# Nanobody design against a ChrR-like cupin from Tremellales

The target was a ChrR-like cupin domain-containing protein from Tremellales, possibly a single domain of the full protein. The site covered part of its β-strands and the neighbouring loops.

Target sequence: MPKPELEFKHLTDFAWDRKEGFAQQILAYDEETGDTTKVVSRDPGHEQHGPPQVHTDFWEEVYILSGSIYDKGLKQWFRAGSYCCRPPGMIHGPYISCPNEGVKMFVNVRYVRKSDAPDNS

Starting nanobody (VHH): QVQLVESGGGVVQTGDSLMLSCTVSGHLSSFNIMGWFRQTPRKQREFVAAIRRSDDYTIYGNSVKGRFTVSRDNAKNMVYLRMNSLKPEDTAVYFCAVEDIELRGGGGGDDFDYWGQGTQVTVSS

Folding the sequences together gives this model.
């Protein structure tokens, strides 16, 4: 099913999905494609230790709502009001969240359909 | 528990072809992306290629596009990397990986949680 029709609803009324080091709130979900709109809250001082990340089959847009995040690859902090658009294959991060506030981000994920895939040859 | 084992690495000459295999065992119902990465001692791990189990969508790193082909055999839970027109700069340890769908997207956890031990590919000048 596509993302459902939804009138204005305050963020506090969306369910939390708690993970290790962060939590997320799914605002809208397309069951057929997996396309997701969500808010992600990373805990203060949370650090990703793995290699730089890559999203292989989705576009990701992120807008920082509050706090800040340090990009270890770019060696730079990004604060509230920052935006990024990550096409499939973009190397990014890993990240450290602000030690005092963590970071809260609006995130949109759109999966590539095979018919829309770029030519890899 | 998910386990990944790479094979097919070796020493080859510039211009040669080689095929790597990765056997994936364990429960795979939550995984849709199988990928290949490579690493040299002085660099961070580089993305090479990935394939999506549901529809065979593929994506390649810029340095290998047009030369490498990723494929899979779901019946055998295997993923393959065919490497053509090999160059000395392709020399690396090659890792197979699968993504954990619960951790994908949104700046949360890591994209790939399960990794193989790696197989060495060496391309002589």
């Amino acid at each position: 099913m596509p993302k459902p029709e939804l009138e204005f609803k305050h963020l506090t009324d969306f369910a939390w999905d708690r993970k290790e080091g962060f939590a997320q709130q799914i605002l809208a979900y397309d069951e057929e494609t997996g396309d997701t709109t969500k808010v992600v809250s990373r805990d203060p001082g949370h650090e990703q230790h793995g290699p730089p990340q890559v999203h292989t089959d989705f576009w990701e847009e992120v807008y920082i709502l509050s706090g800040s995040i340090y990009d270890k690859g770019l060696k730079q902090w990004f604060r509230a009001g920052s935006y990024c658009c990550r096409p499939p294959g973009m190397i990014h991060g890993p990240y450290i969240s602000c030690p005092n506030e963590g970071v809260k981000m609006f995130v949109n994920v759109r999966y590539v359909r095979k018919s829309d895939a770029p030519d890899n040859s | 528990q998910v386990q990944l084992v790479e094979s097919g690495g070796g020493v080859v000459q510039t211009g040669d072809s080689l095929m790597l295999s990765c056997t994936v065992s364990g429960h795979l119902s939550s995984f849709n992306i199988m990928g290949w990465f490579r690493q040299t001692p002085r660099k961070q791990r580089e993305f090479v290629a990935a394939i999506r189990r549901s529809d065979d969508y593929t994506i390649y790193g810029n340095s290998v596009k047009g030369r490498f082909t990723v494929s899979r055999d779901n019946a055998k839970n295997m993923v393959y990397l065919r490497m053509n027109s090999l160059k000395p700069e392709d020399t690396a340890v090659y890792f197979c990986a699968v993504e954990d769908i619960e951790l994908r997207g949104g700046g949360g956890g890591d994209d790939f949680d399960y990794w193989g031990q790696g197989t060495q590919v060496t391309v002589s000048s």

Numbering runs sequentially along each chain and follows no antibody scheme. All structures and binding outcomes here were computed, and none was measured. Each round was compared with the parent sequence, the best design up to that point, and its swaps were dropped unless noted.

## The base of CDR3 and CDR2, around target T56 and D57

Round 1 paired S54D with F112D and scored far below the parent sequence. Binder S54 in CDR2 had made no lasting contact, while F112 in CDR3 had rested against target T56. The variant could not be placed reliably on the target. Trading an aromatic ring for a charge may have been costly, though the swaps were not tested separately.

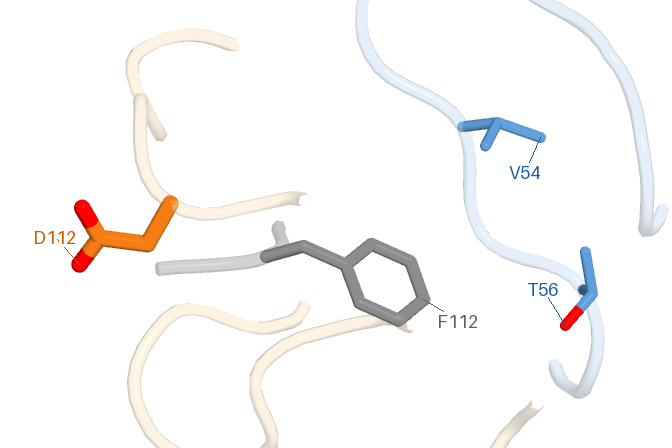
F112D near target V54 and T56, with the old side chain gray, the new one orange and target residues blue. Dashes in these pictures mark polar contacts in a single prediction; the text goes by what most predictions agree on, which may be fewer bonds.

In round 2, D110P and F112I ranked far worse, again with no dependable binding pose. Binder D110 had only grazed target Q48, G50 and Q53. Proline restricts the backbone, and isoleucine keeps the hydrophobicity of F112 without its flat ring, so either could have unsettled CDR3.

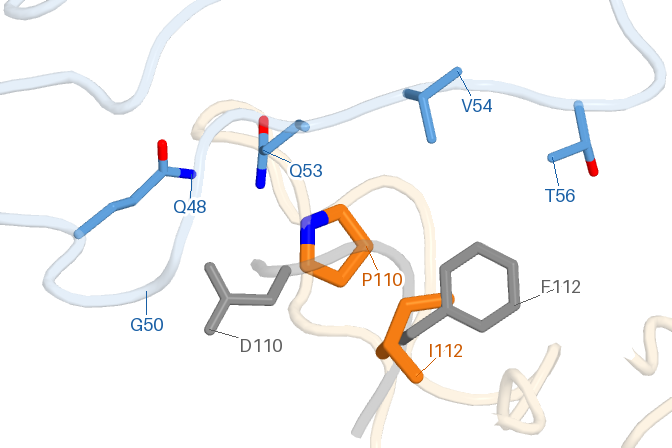
D110P and F112I, laid onto the earlier pose, with target Q48, G50, Q53, V54 and T56.

R52L with D55E, in round 3, was predicted to diminish binding sharply. Binder R52 had formed a salt bridge with target D57 and a hydrogen bond to the target's V112 backbone, while binder D55 lay against target K114. The variant's position was uncertain, but a leucine side chain could have made neither of the arginine's polar bonds.

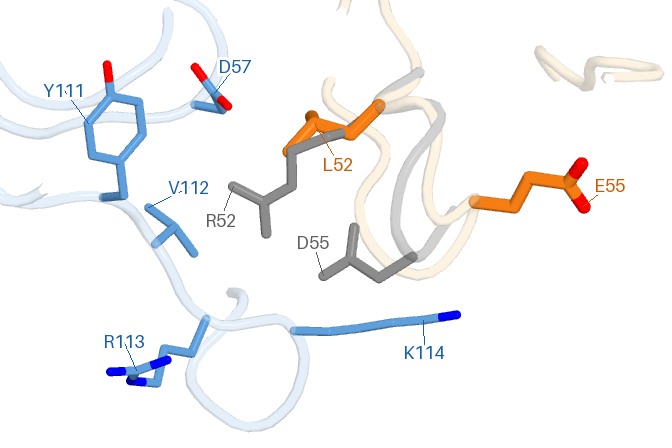
R52L and D55E, laid onto the earlier pose, with target D57 and Y111 to K114.

Round 4 made the conservative CDR2 swaps D56E and Y57F, which scored far lower and gave no trustworthy pose. Binder D56 had hardly reached target K114, and binder Y57 had leaned on target D57, V112 and A117. Phenylalanine keeps the ring, so these contacts do not explain the drop.

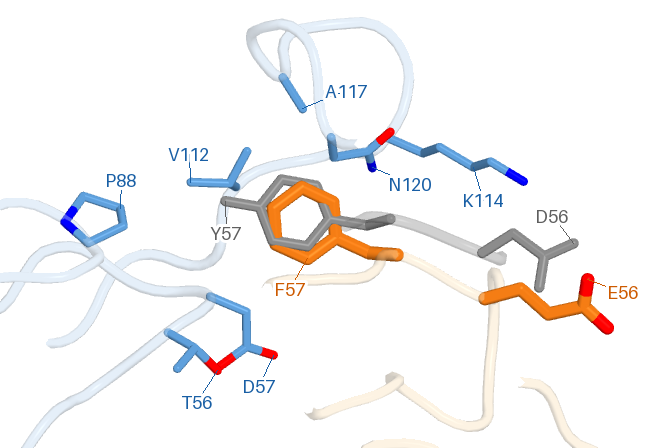
Y57F and D56E, with target residues including T56, D57, V112, K114 and A117.

Y57Q and G109S ranked far worse in round 5, with the docking again unresolved. Glutamine removed the binder ring that had covered target D57 and V112. Binder G109 had hydrogen-bonded to target Q53 through its backbone, possibly in a conformation that serine adopts less readily.

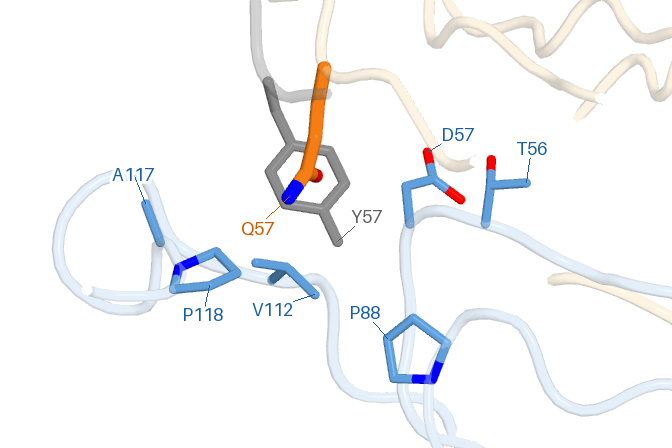
Y57Q, with target residues including T56, D57, V112 and A117.

## CDR3, from target R42 to F58

Round 6 introduced G106K and G108D, which scored above the parent sequence and were carried forward. The two binder glycines had made backbone hydrogen bonds to target E60 and Q48, respectively. In a shifted pose, binder D108 formed a salt bridge with target R42, hydrogen-bonded to H46 and Q48, and lay against F22. Binder K106 only brushed target K19 and F22, so the new charge pair was the likelier contributor. Binder Y57 also gained a hydrogen bond to the target's T56 backbone.

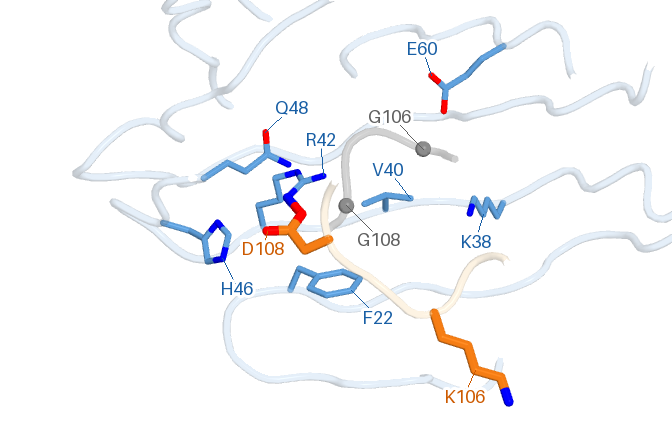
G108D and G106K, with target residues including F22, R42, H46, Q48 and E60.

In round 7, D111H and F112Y were predicted to boost binding, and both joined the parent sequence. Binder D111 had hydrogen-bonded to target H55, whereas the histidine nestled against both H55 and F58. Binder Y112 kept the contact with target T56 and added a hydrogen bond to it. Rings with polar groups plausibly suited this partly aromatic, partly polar patch. Elsewhere, binder R104 lost its salt bridge to target D57, and binder E99 bonded to target Y111 while approaching the like-charged D57.

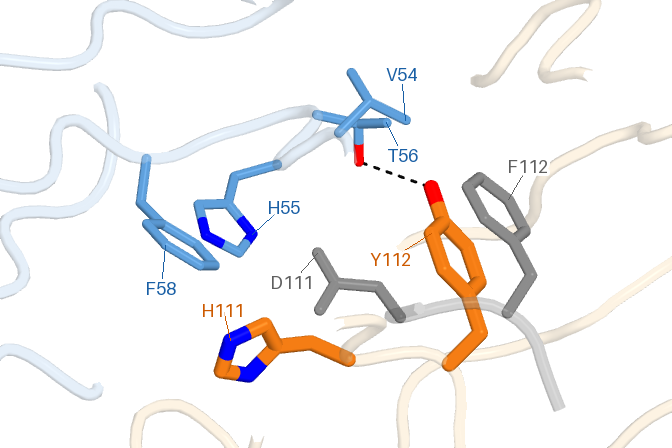
D111H and F112Y, with target V54, H55, T56 and F58.

Round 8 restored two starting residues through D108G and H111D, and ranked far worse. The pose moved, and binder G108 made a backbone hydrogen bond to target Y111 in place of the R42 salt bridge and F22 contact. Binder D111 left target H55 and F58, scarcely reaching Q53. Either loss could have contributed.

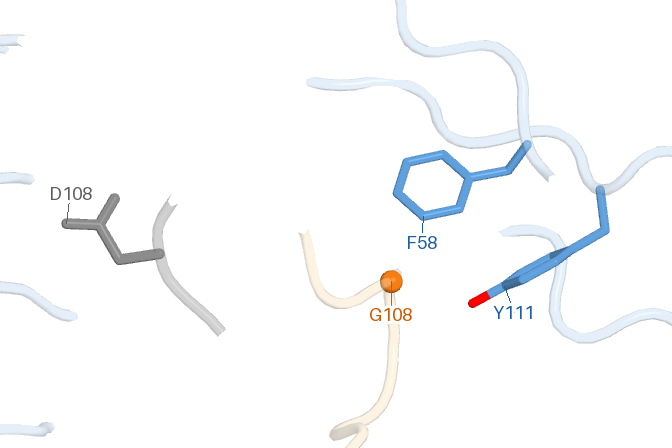
D108G, with the old binder laid onto the new pose, near target F58 and Y111.

D108L and Y112Q, in round 9, scored far below the parent sequence. In another shifted pose, binder L108 lay against target D17, R18, K19, F22 and Q24, a largely polar surface, and could not pair with R42. Binder Q112 lost target T56 and found no stable partner. Taken with the earlier aspartate and isoleucine variants, this suggested that binder position 112 needed an aromatic ring.

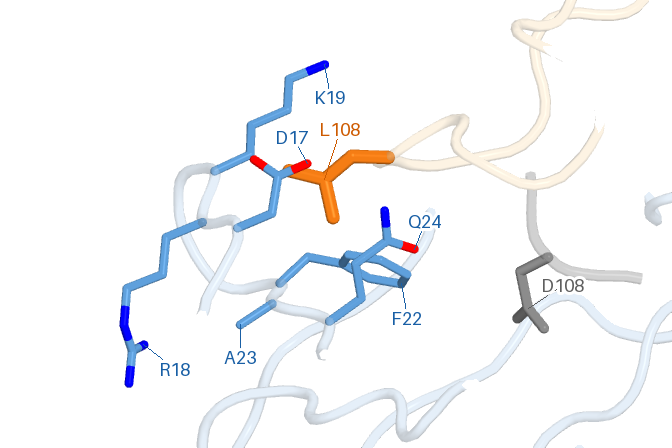
D108L, with the old binder laid onto the new pose, near target D17 to K19 and F22 to Q24.

Round 10 combined K106G with H111D, and predicted binding fell steeply. In the parent sequence, binder K106 had come to rest on target Y29, with its backbone bonded to Q24. Glycine there merely skimmed target K38. Binder D111 hydrogen-bonded to target H55 but no longer covered F58. Both returns to aspartate had now fared poorly, pointing toward histidine at this position, although each came with a second swap.

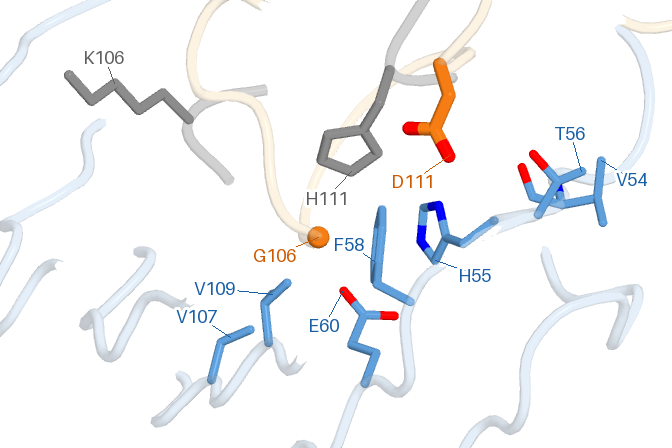
H111D and K106G, with target residues including H55, T56, F58 and E60.

## The CDR3 glycines and CDR2, from target K38 to K114

In round 11, D55P and G105R ranked far worse and yielded no reliable complex. Binder D55 had touched target K114, and the binder's G105 backbone had hydrogen-bonded to target K38 and Y111. Arginine may have crowded this close approach and put a positive charge beside the lysine, while proline may have distorted CDR2.

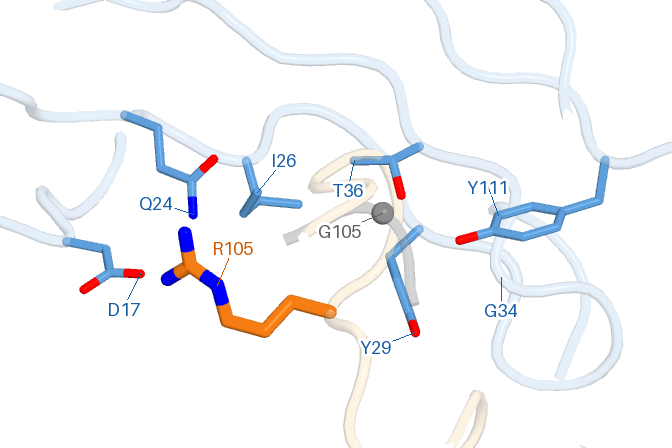
G105R, laid onto the earlier pose, with target residues including Q24, Y29, T36 and Y111.

Round 12 brought D55S and G107L, which scored far lower and also left the pose undetermined. Serine offered target K114 less surface and no opposing charge. Binder G107 had bonded to target K38 through its backbone, and there may have been no room for a leucine.

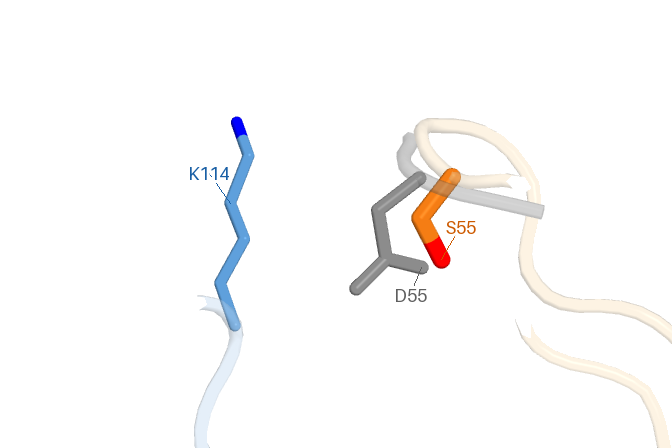
D55S, laid onto the earlier pose, beside target K114.

R52K with S54H, in round 13, was predicted to diminish binding greatly. Yet binder K52 kept both the salt bridge to target D57 and the bond to the V112 backbone, and binder H54, like the serine, had no consistent partner. These contacts did not account for the result. Other binder residues did lose contacts: Q44 with target P51, F47 with V54, and Y57 with the T56 backbone.

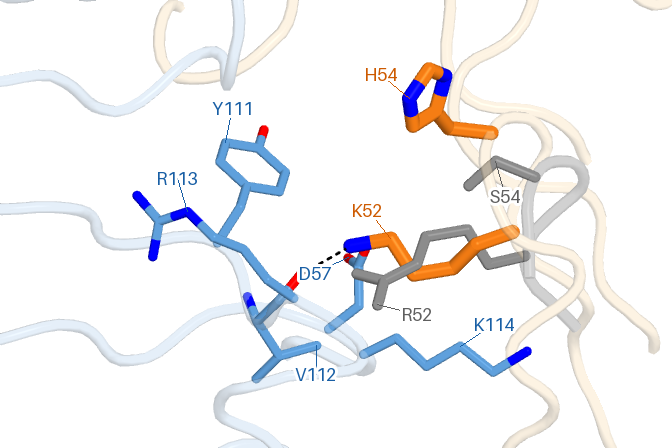
R52K and S54H, with target D57 and Y111 to K114.

Round 14 made L28I and D55F, ranked better, and supplied the next parent sequence. Binder position 28 in CDR1 made no sustained contact with either side chain. Where binder D55 had touched only target K114, the phenylalanine spread across V112, R113 and K114, although binder R52 lost its bond to the V112 backbone. The ring probably covered the valine and the aliphatic stems of the basic residues, as glutamate, proline and serine might not have. An indirect effect of L28I remained possible.

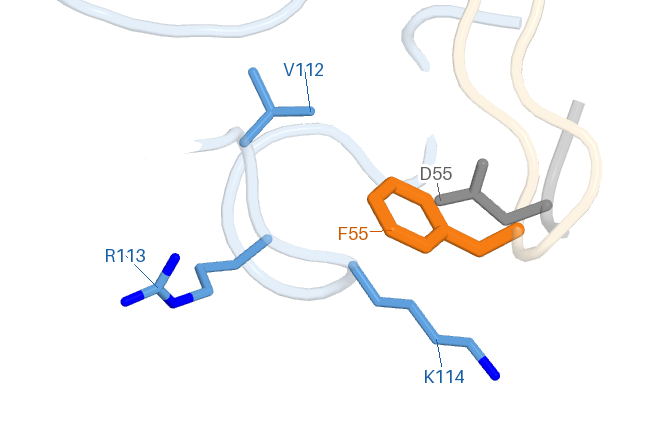
D55F, with target V112, R113 and K114.

In round 15, R52V and T58Q scored far below the parent sequence. Binder V52 lost the salt bridge and only just reached target D57 and V112, while binder position 58 stayed without a steady contact. Binder R104 paired with target D57 instead, but binder Y57 lost its hold on target T56 and D57. The lysine variant had also fared poorly, so arginine's shape may have mattered as well as its charge.

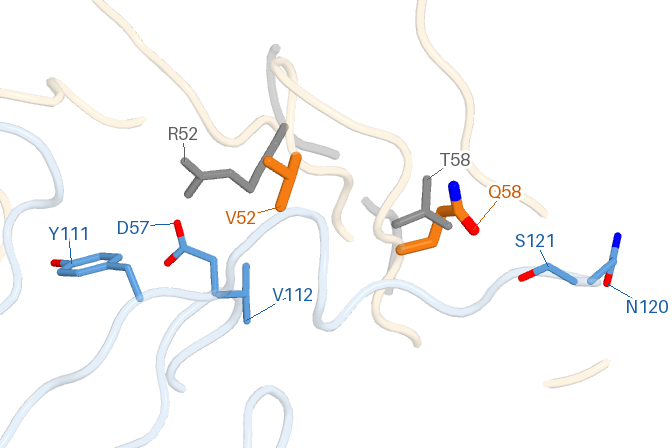
R52V and T58Q, with target residues including D57, Y111 and V112.

## The whole interface

The best design came from round 14 and carried L28I, D55F, G106K, G108D, D111H and F112Y. It ranked far better than the starting nanobody, and its interface was predicted with confidence.

Final sequence: QVQLVESGGGVVQTGDSLMLSCTVSGHISSFNIMGWFRQTPRKQREFVAAIRRSFDYTIYGNSVKGRFTVSRDNAKNMVYLRMNSLKPEDTAVYFCAVEDIELRGKGDGDHYDYWGQGTQVTVSS

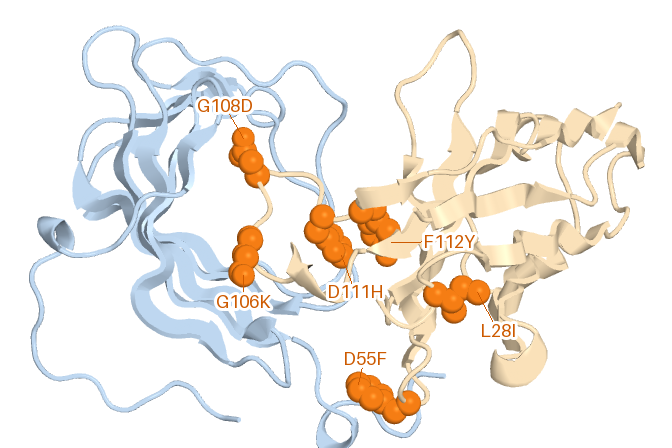
The final complex, with the target pale blue, the binder pale orange and side chains that differ from the start as orange spheres.

Because all swaps came in pairs, preferences at single positions remained inferences. The predictions favored a binder that surrounded the target's V54 to F58 stretch, with binder F47, Y57, I59 and Y112 on T56, H111 against H55 and F58, and R52 paired with D57. On either side, they favored an acidic side chain at binder 108 for target R42 and an aromatic one at binder 55 for target V112 to K114. Binder K106 lay on target Y29, while G105 and G107 offered their backbones to target K38.

The changes to avoid, by these predictions, were replacing binder R52 or Y57 even with close relatives, removing the ring at 111 or 112, losing the acid at 108, and adding bulk at G105 or G107.